# Nanobody substitutions against a plasmid stabilization protein

The target is a plasmid stabilization protein from the Patescibacteria group, or possibly one domain of it.

Target sequence: MSDAITKFITKLSKNERLVILGIIKKITSNNLTGLQIKKLVGSNDIFRVRKGKFRIIYRKTKTDCIVISVDRRSETTYRDY

Starting nanobody, numbered sequentially along the chain: QVQLQESGGGLVQAGGSLRLSCVASGRTDSDPFDVWFRQAPGKERKFVAAIDEGITIYAESVKGRFTISRDNAKNTVHLQMNSLKPEDTAVYYCHSSDGGGRNEYWGKGTQVTVSS

All structures, and the effects of every sequence change, are computed predictions rather than measurements.

## Design 1: D to G at position 98

With D to G at position 98, in CDR3, computed binding goes up. D98 only grazes target R17, and G98 makes no consistent contact, so the contacts do not explain the gain. Glycine's flexibility may help the loop settle. This design becomes the parent sequence, on which further substitutions are made.

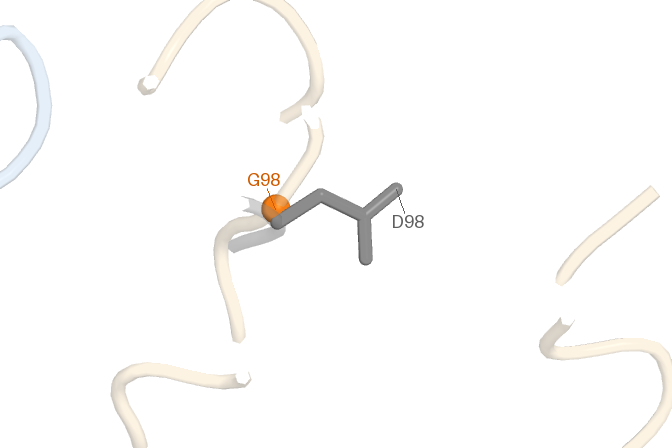
D to G at position 98, with no target residue near enough to draw; close-ups show old side chains gray, new ones orange and target residues blue. Throughout, dashed lines are the polar contacts of just the one model drawn; some don't hold up in repeat predictions, and the text doesn't count them.

## Design 2: S to H at position 97

Substituting S to H at position 97 is strongly disfavored by the calculation. This CDR3 serine rests against T10 in a target helix, whereas the histidine variant cannot be placed reliably on the target. The ring may be too bulky here. The parent sequence stays.

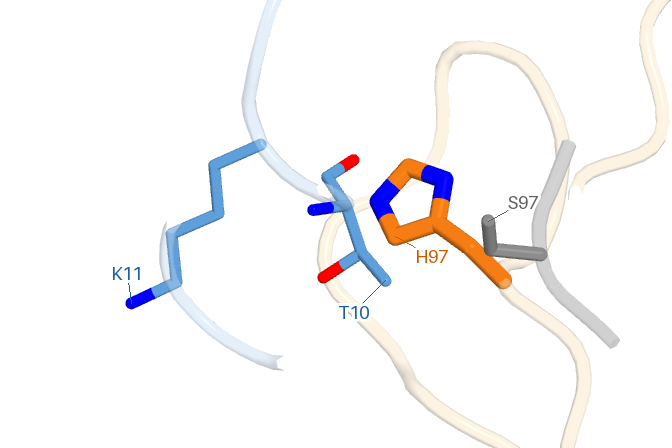
S to H at position 97, with target T10 and K11.

## Design 3: F to L at position 33

F to L at position 33, in CDR1, is predicted to diminish binding. The phenylalanine lies against target I9, T10, R17 and L21, while leucine reaches only R17. Binder D52 also stops packing against R17, though binder G100 gains a backbone hydrogen bond with target L12. Leucine is hydrophobic but apparently cannot cover the same surface as a ring, and F33 is kept.

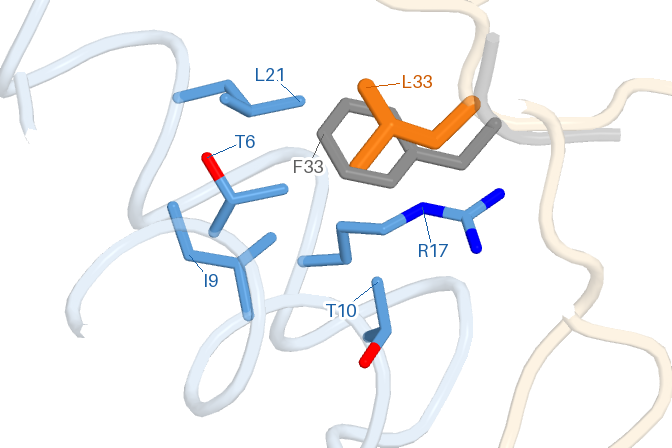
F to L at position 33, with target T6, I9, T10, R17 and L21.

## Design 4: F to I at position 33, E to Q at position 104

When F to I at position 33 accompanies E to Q at position 104, computed binding goes down sharply. In the parent sequence, F33 covers its patch and E104, in CDR3, hydrogen-bonds to target T10. The variant yields no dependable arrangement. Loss of the ring is a plausible cause, given the leucine result, but the substitutions cannot be separated. Both are dropped.

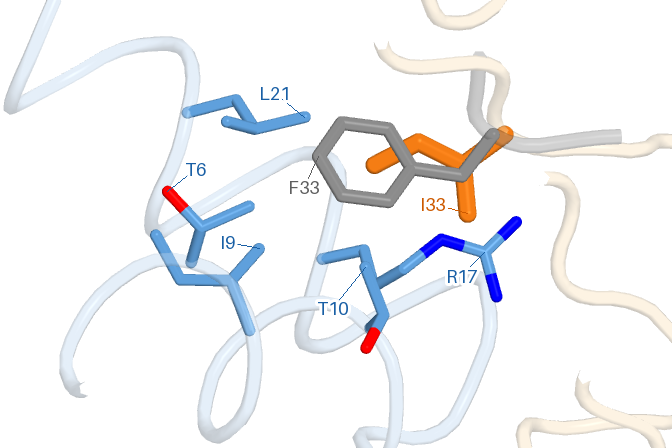
F to I at position 33, with target T6, I9, T10, R17 and L21.

## Design 5: I to M at position 57

The calculation heavily disfavors I to M at position 57, in CDR2. The isoleucine sits against target I24, but with methionine the position of the nanobody becomes uncertain. A long, flexible side chain may suit this helical surface less well than a compact, branched one. The parent sequence is unchanged.

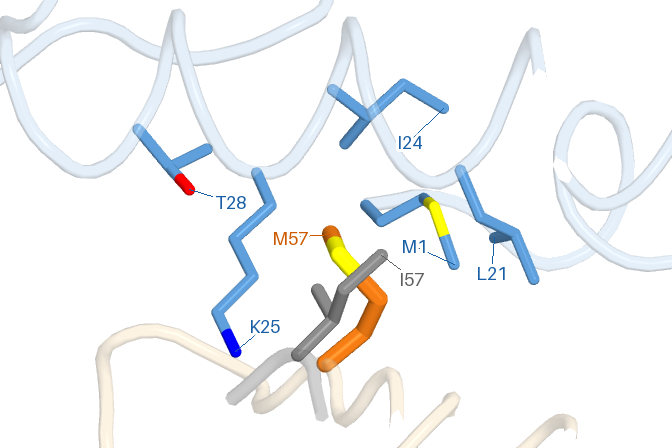
I to M at position 57, with target M1, L21, I24, K25 and T28.

## Design 6: I to V at position 57, G to S at position 99

Together, I to V at position 57 and G to S at position 99 are predicted to boost binding. Where I57 touches target I24, V57 meets L21, I24 and K25. In CDR3, G99 has no stable contact, whereas S99 leans on target K14 and hydrogen-bonds to its backbone.

Nearby, binder D31 trades its packing and salt bridge with K14, and its backbone hydrogen bond to target R17, for a backbone hydrogen bond to K14. Binder D52 now packs and pairs with that lysine. Either substitution could contribute, and both enter the parent sequence.

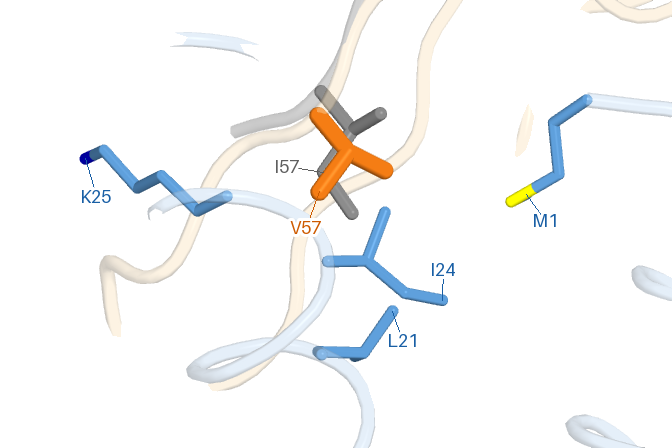
I to V at position 57, with target M1, L21, I24 and K25.

## Design 7: S to H at position 97

In this new background, S to H at position 97 sends computed binding steeply down. Serine only brushes target T10 and R17, while histidine presses against T10. Binder G98 loses a backbone hydrogen bond to R17, binder D52 stops packing on target K14, and binder D31 swaps its backbone bond for salt bridges with K14 and R17. The larger side chain seems to disturb its neighbors, and S97 stays.

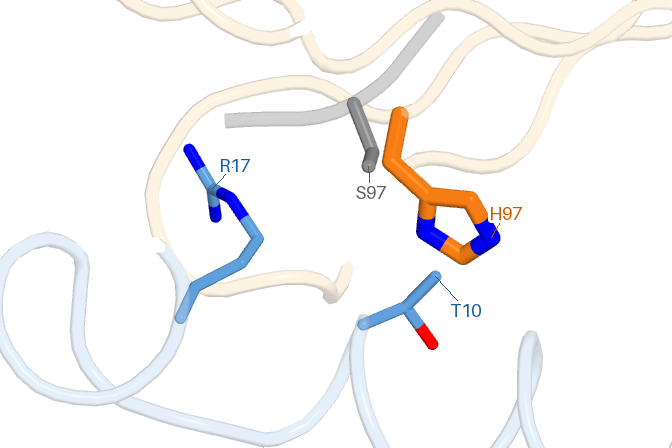
S to H at position 97, with target T10 and R17.

## Design 8: G to D at position 98, S to G at position 99

G to D at position 98 with S to G at position 99 is disfavored by the calculation. Restoring these starting residues removes the hydrogen bonds from G98 to target R17 and from S99 to target K14, and neither replacement holds a contact. Binder D31 regains its salt bridge with K14, but evidently this does not compensate. Since V57 is still present, the comparison supports G98 and S99 as a pair, and both remain.

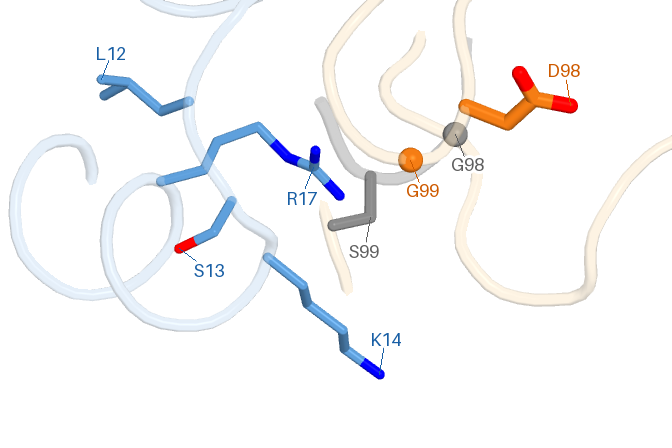
G to D at position 98 and S to G at position 99, with target L12, S13, K14 and R17.

## Design 9: I to N at position 55

I to N at position 55, in CDR2, is predicted to diminish binding greatly. Isoleucine nestles against target L18, L21 and K25, which asparagine scarcely reaches. Two leucines and the hydrocarbon stem of a lysine probably make a poor setting for a polar amide. The parent sequence keeps I55.

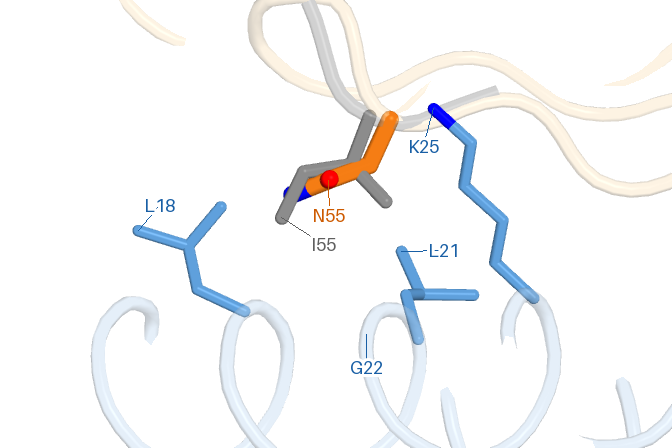
I to N at position 55, with target L18, L21, G22 and K25.

## Design 10: F to Y at position 33, I to V at position 55

Computed binding goes far down with F to Y at position 33 plus I to V at position 55. Both original residues touch target L21, among other neighbors, but the variant has no trustworthy placement. Either the added hydroxyl or the shortened side chain could be responsible. Neither is carried forward.

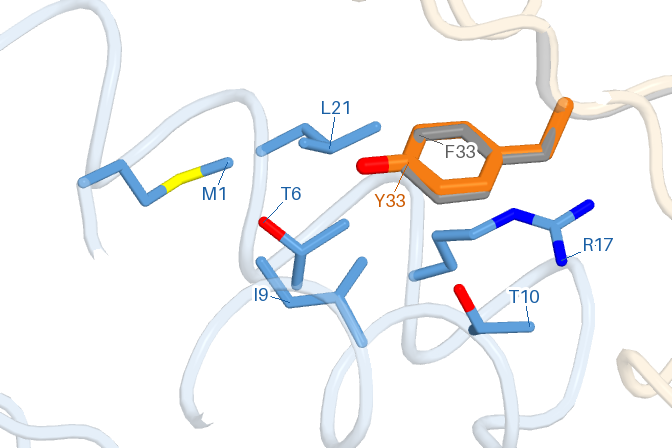
F to Y at position 33, laid onto the parent sequence's pose, with target M1, T6, I9, T10, R17 and L21.

## Design 11: F to Y at position 33, G to R at position 100

Pairing F to Y at position 33 with G to R at position 100 leaves computed binding about the same. Y33 preserves the contacts with target I9, T10, R17 and L21. In CDR3, R100 keeps the backbone-to-backbone hydrogen bond with target L12 and also touches S13 in the same loop. Tyrosine thus appears tolerable, casting suspicion on V55 in the previous design. The parent sequence stays.

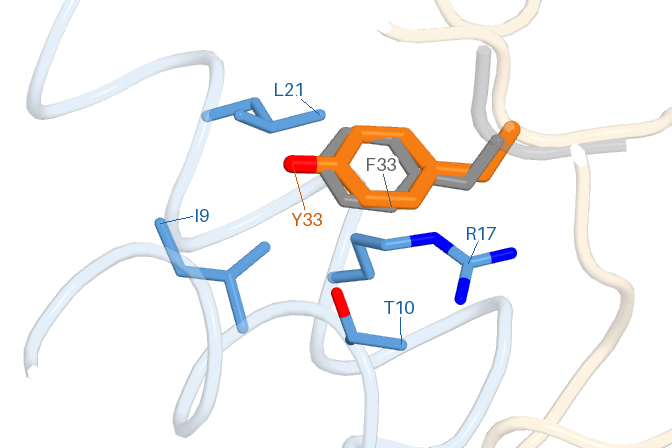
F to Y at position 33, with target I9, T10, R17 and L21.

## Design 12: D to Q at position 31, S to A at position 97

The calculation favors D to Q at position 31 combined with S to A at position 97. In CDR1, Q31 makes the same backbone hydrogen bond to target K14 as D31, and A97, like serine, merely skims target T10 and R17. The contacts reveal neither the cause nor which substitution matters. This design becomes the parent sequence.

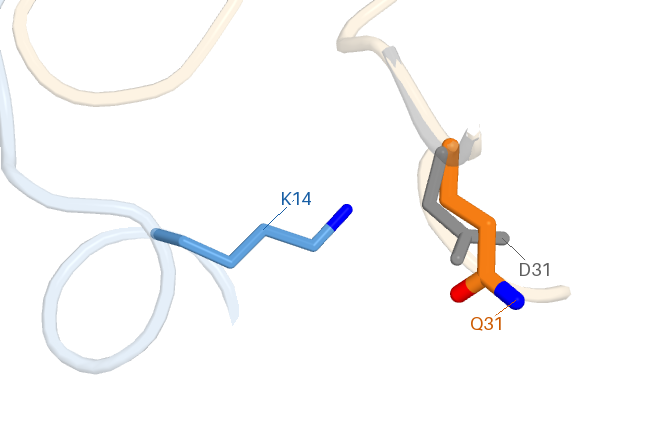
D to Q at position 31, with target K14.

## Design 13: H to F at position 95, G to Y at position 101

H to F at position 95 and G to Y at position 101, both in CDR3, are jointly predicted to diminish binding. F95 rests on target T10 as histidine does, but Y101 loses glycine's backbone-to-backbone hydrogen bond with T10. Binder G98 and S99 also release target R17 and K14. The substitutions may reshape the loop, and neither is kept.

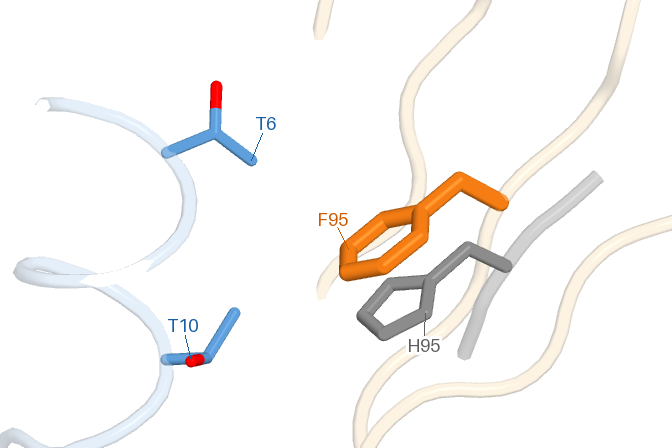
H to F at position 95, with target T6 and T10.

## Design 14: H to G at position 95, G to R at position 100

H to G at position 95 alongside G to R at position 100 is strongly disfavored by the calculation. G95 gives up the contact with target T10, and R100 hardly touches target L12, losing the backbone bond. Hydrogen bonds from binder S99 and G101 disappear too. Because R100 is tolerated in design 11, removing histidine is the likelier cause, though this is not tested alone. The parent sequence is retained.

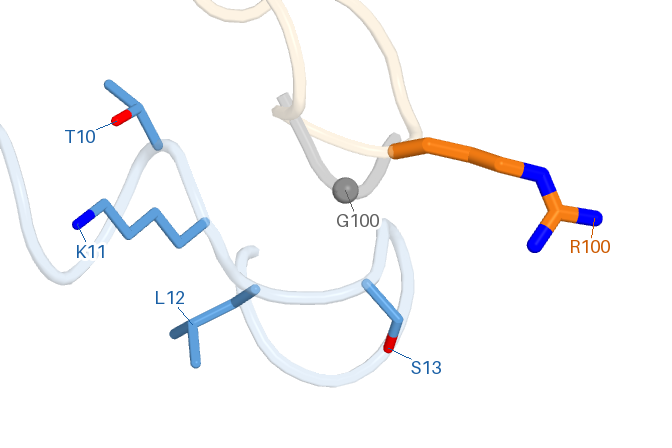
G to R at position 100, with target T10, K11, L12 and S13.

## Design 15: E to D at position 53, S to G at position 99

With E to D at position 53 and S to G at position 99, computed binding goes down. E53, in CDR2, touches target K14 and L18 and forms a salt bridge with K14, whereas the shorter aspartate keeps only L18. G99 loses serine's packing and hydrogen bond at K14. Both substitutions loosen contact with the same lysine, so either could matter, and both are discarded.

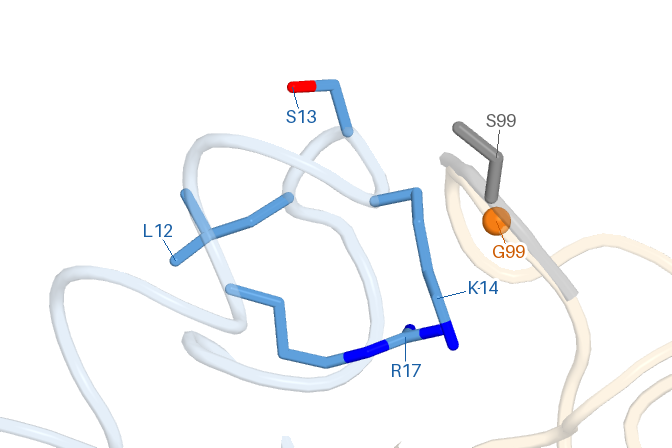
S to G at position 99, with target L12, S13, K14 and R17.

## Design 16: I to T at position 55, S to T at position 99

A large drop in computed binding follows I to T at position 55 with S to T at position 99. T55 retains target L21 but loses L18 and K25. T99 lies against target S13 and K14 without serine's hydrogen bond. The result fits a need for hydrophobic bulk at position 55, although T99 may share responsibility. The parent sequence stands.

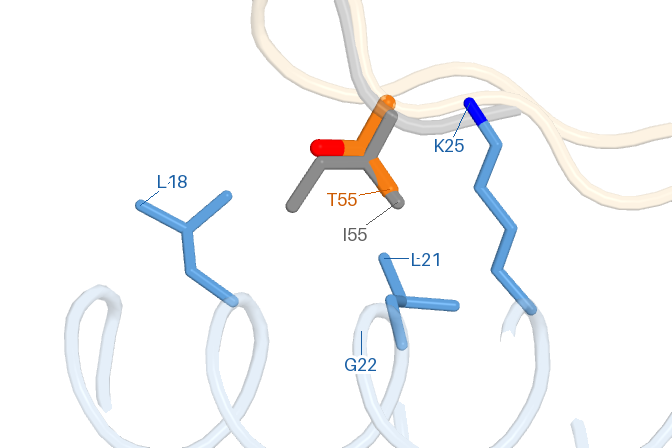
I to T at position 55, with target L18, L21, G22 and K25.

## Design 17: G to S at position 100

G to S at position 100 is predicted to diminish binding. The backbone bond with target L12 disappears, as do the hydrogen bonds from binder S99 to target K14 and from binder G101 to target T10. Arginine preserves the L12 bond in design 11, so size alone is an unlikely explanation, and serine may instead shift the loop. G100 stays.

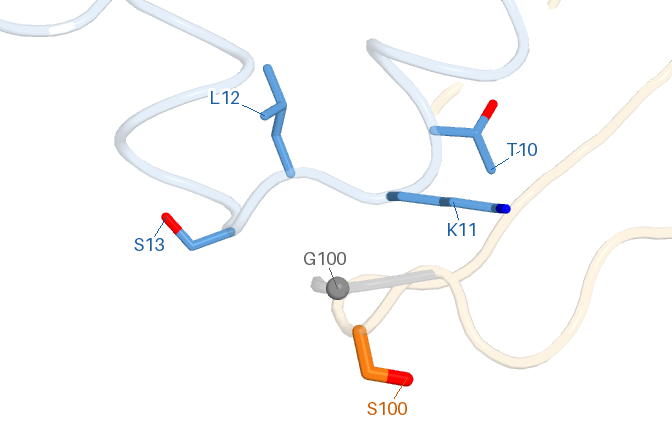
G to S at position 100, with target T10, K11, L12 and S13.

## What the predictions favor

Design 12 is the best overall, with a confidently modelled interface and far better computed binding than the starting nanobody. It carries Q31, V57, A97, G98 and S99.

Final sequence: QVQLQESGGGLVQAGGSLRLSCVASGRTDSQPFDVWFRQAPGKERKFVAAIDEGITVYAESVKGRFTISRDNAKNTVHLQMNSLKPEDTAVYYCHSAGSGGRNEYWGKGTQVTVSS

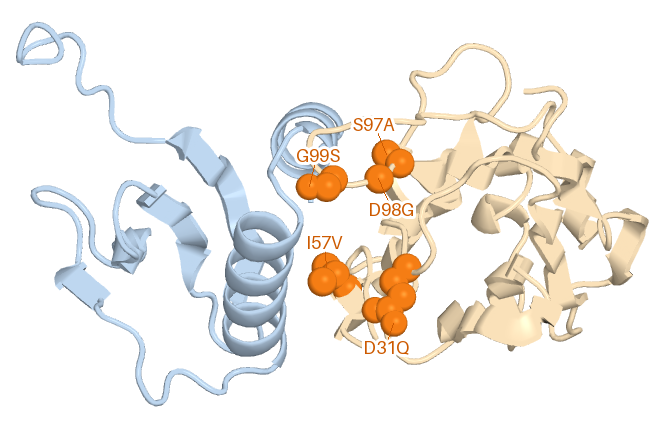
The final complex, with the target pale blue, the binder pale orange and side chains that differ from the start as orange spheres.

The predictions favor hydrophobic coverage of the target's helices. Binder position 33 suits an aromatic ring, F or apparently Y, over target I9, T10, R17 and L21. Position 55 does best with isoleucine against target L18, L21 and K25, and position 57 with a compact, branched residue beside target I24. Next to this surface, binder D52 and E53 offer negative charge to target K14, with D52 also pairing with R17.

In CDR3, H95 rests on target T10, position 97 stays small, and G98, S99, G100 and G101 hydrogen-bond to target R17, K14, L12 and T10, respectively, largely through backbone atoms. The calculations argue against losing the ring at binder position 33, smaller or polar residues at 55, methionine at 57, histidine at 97, and substitutions that disrupt these CDR3 hydrogen bonds.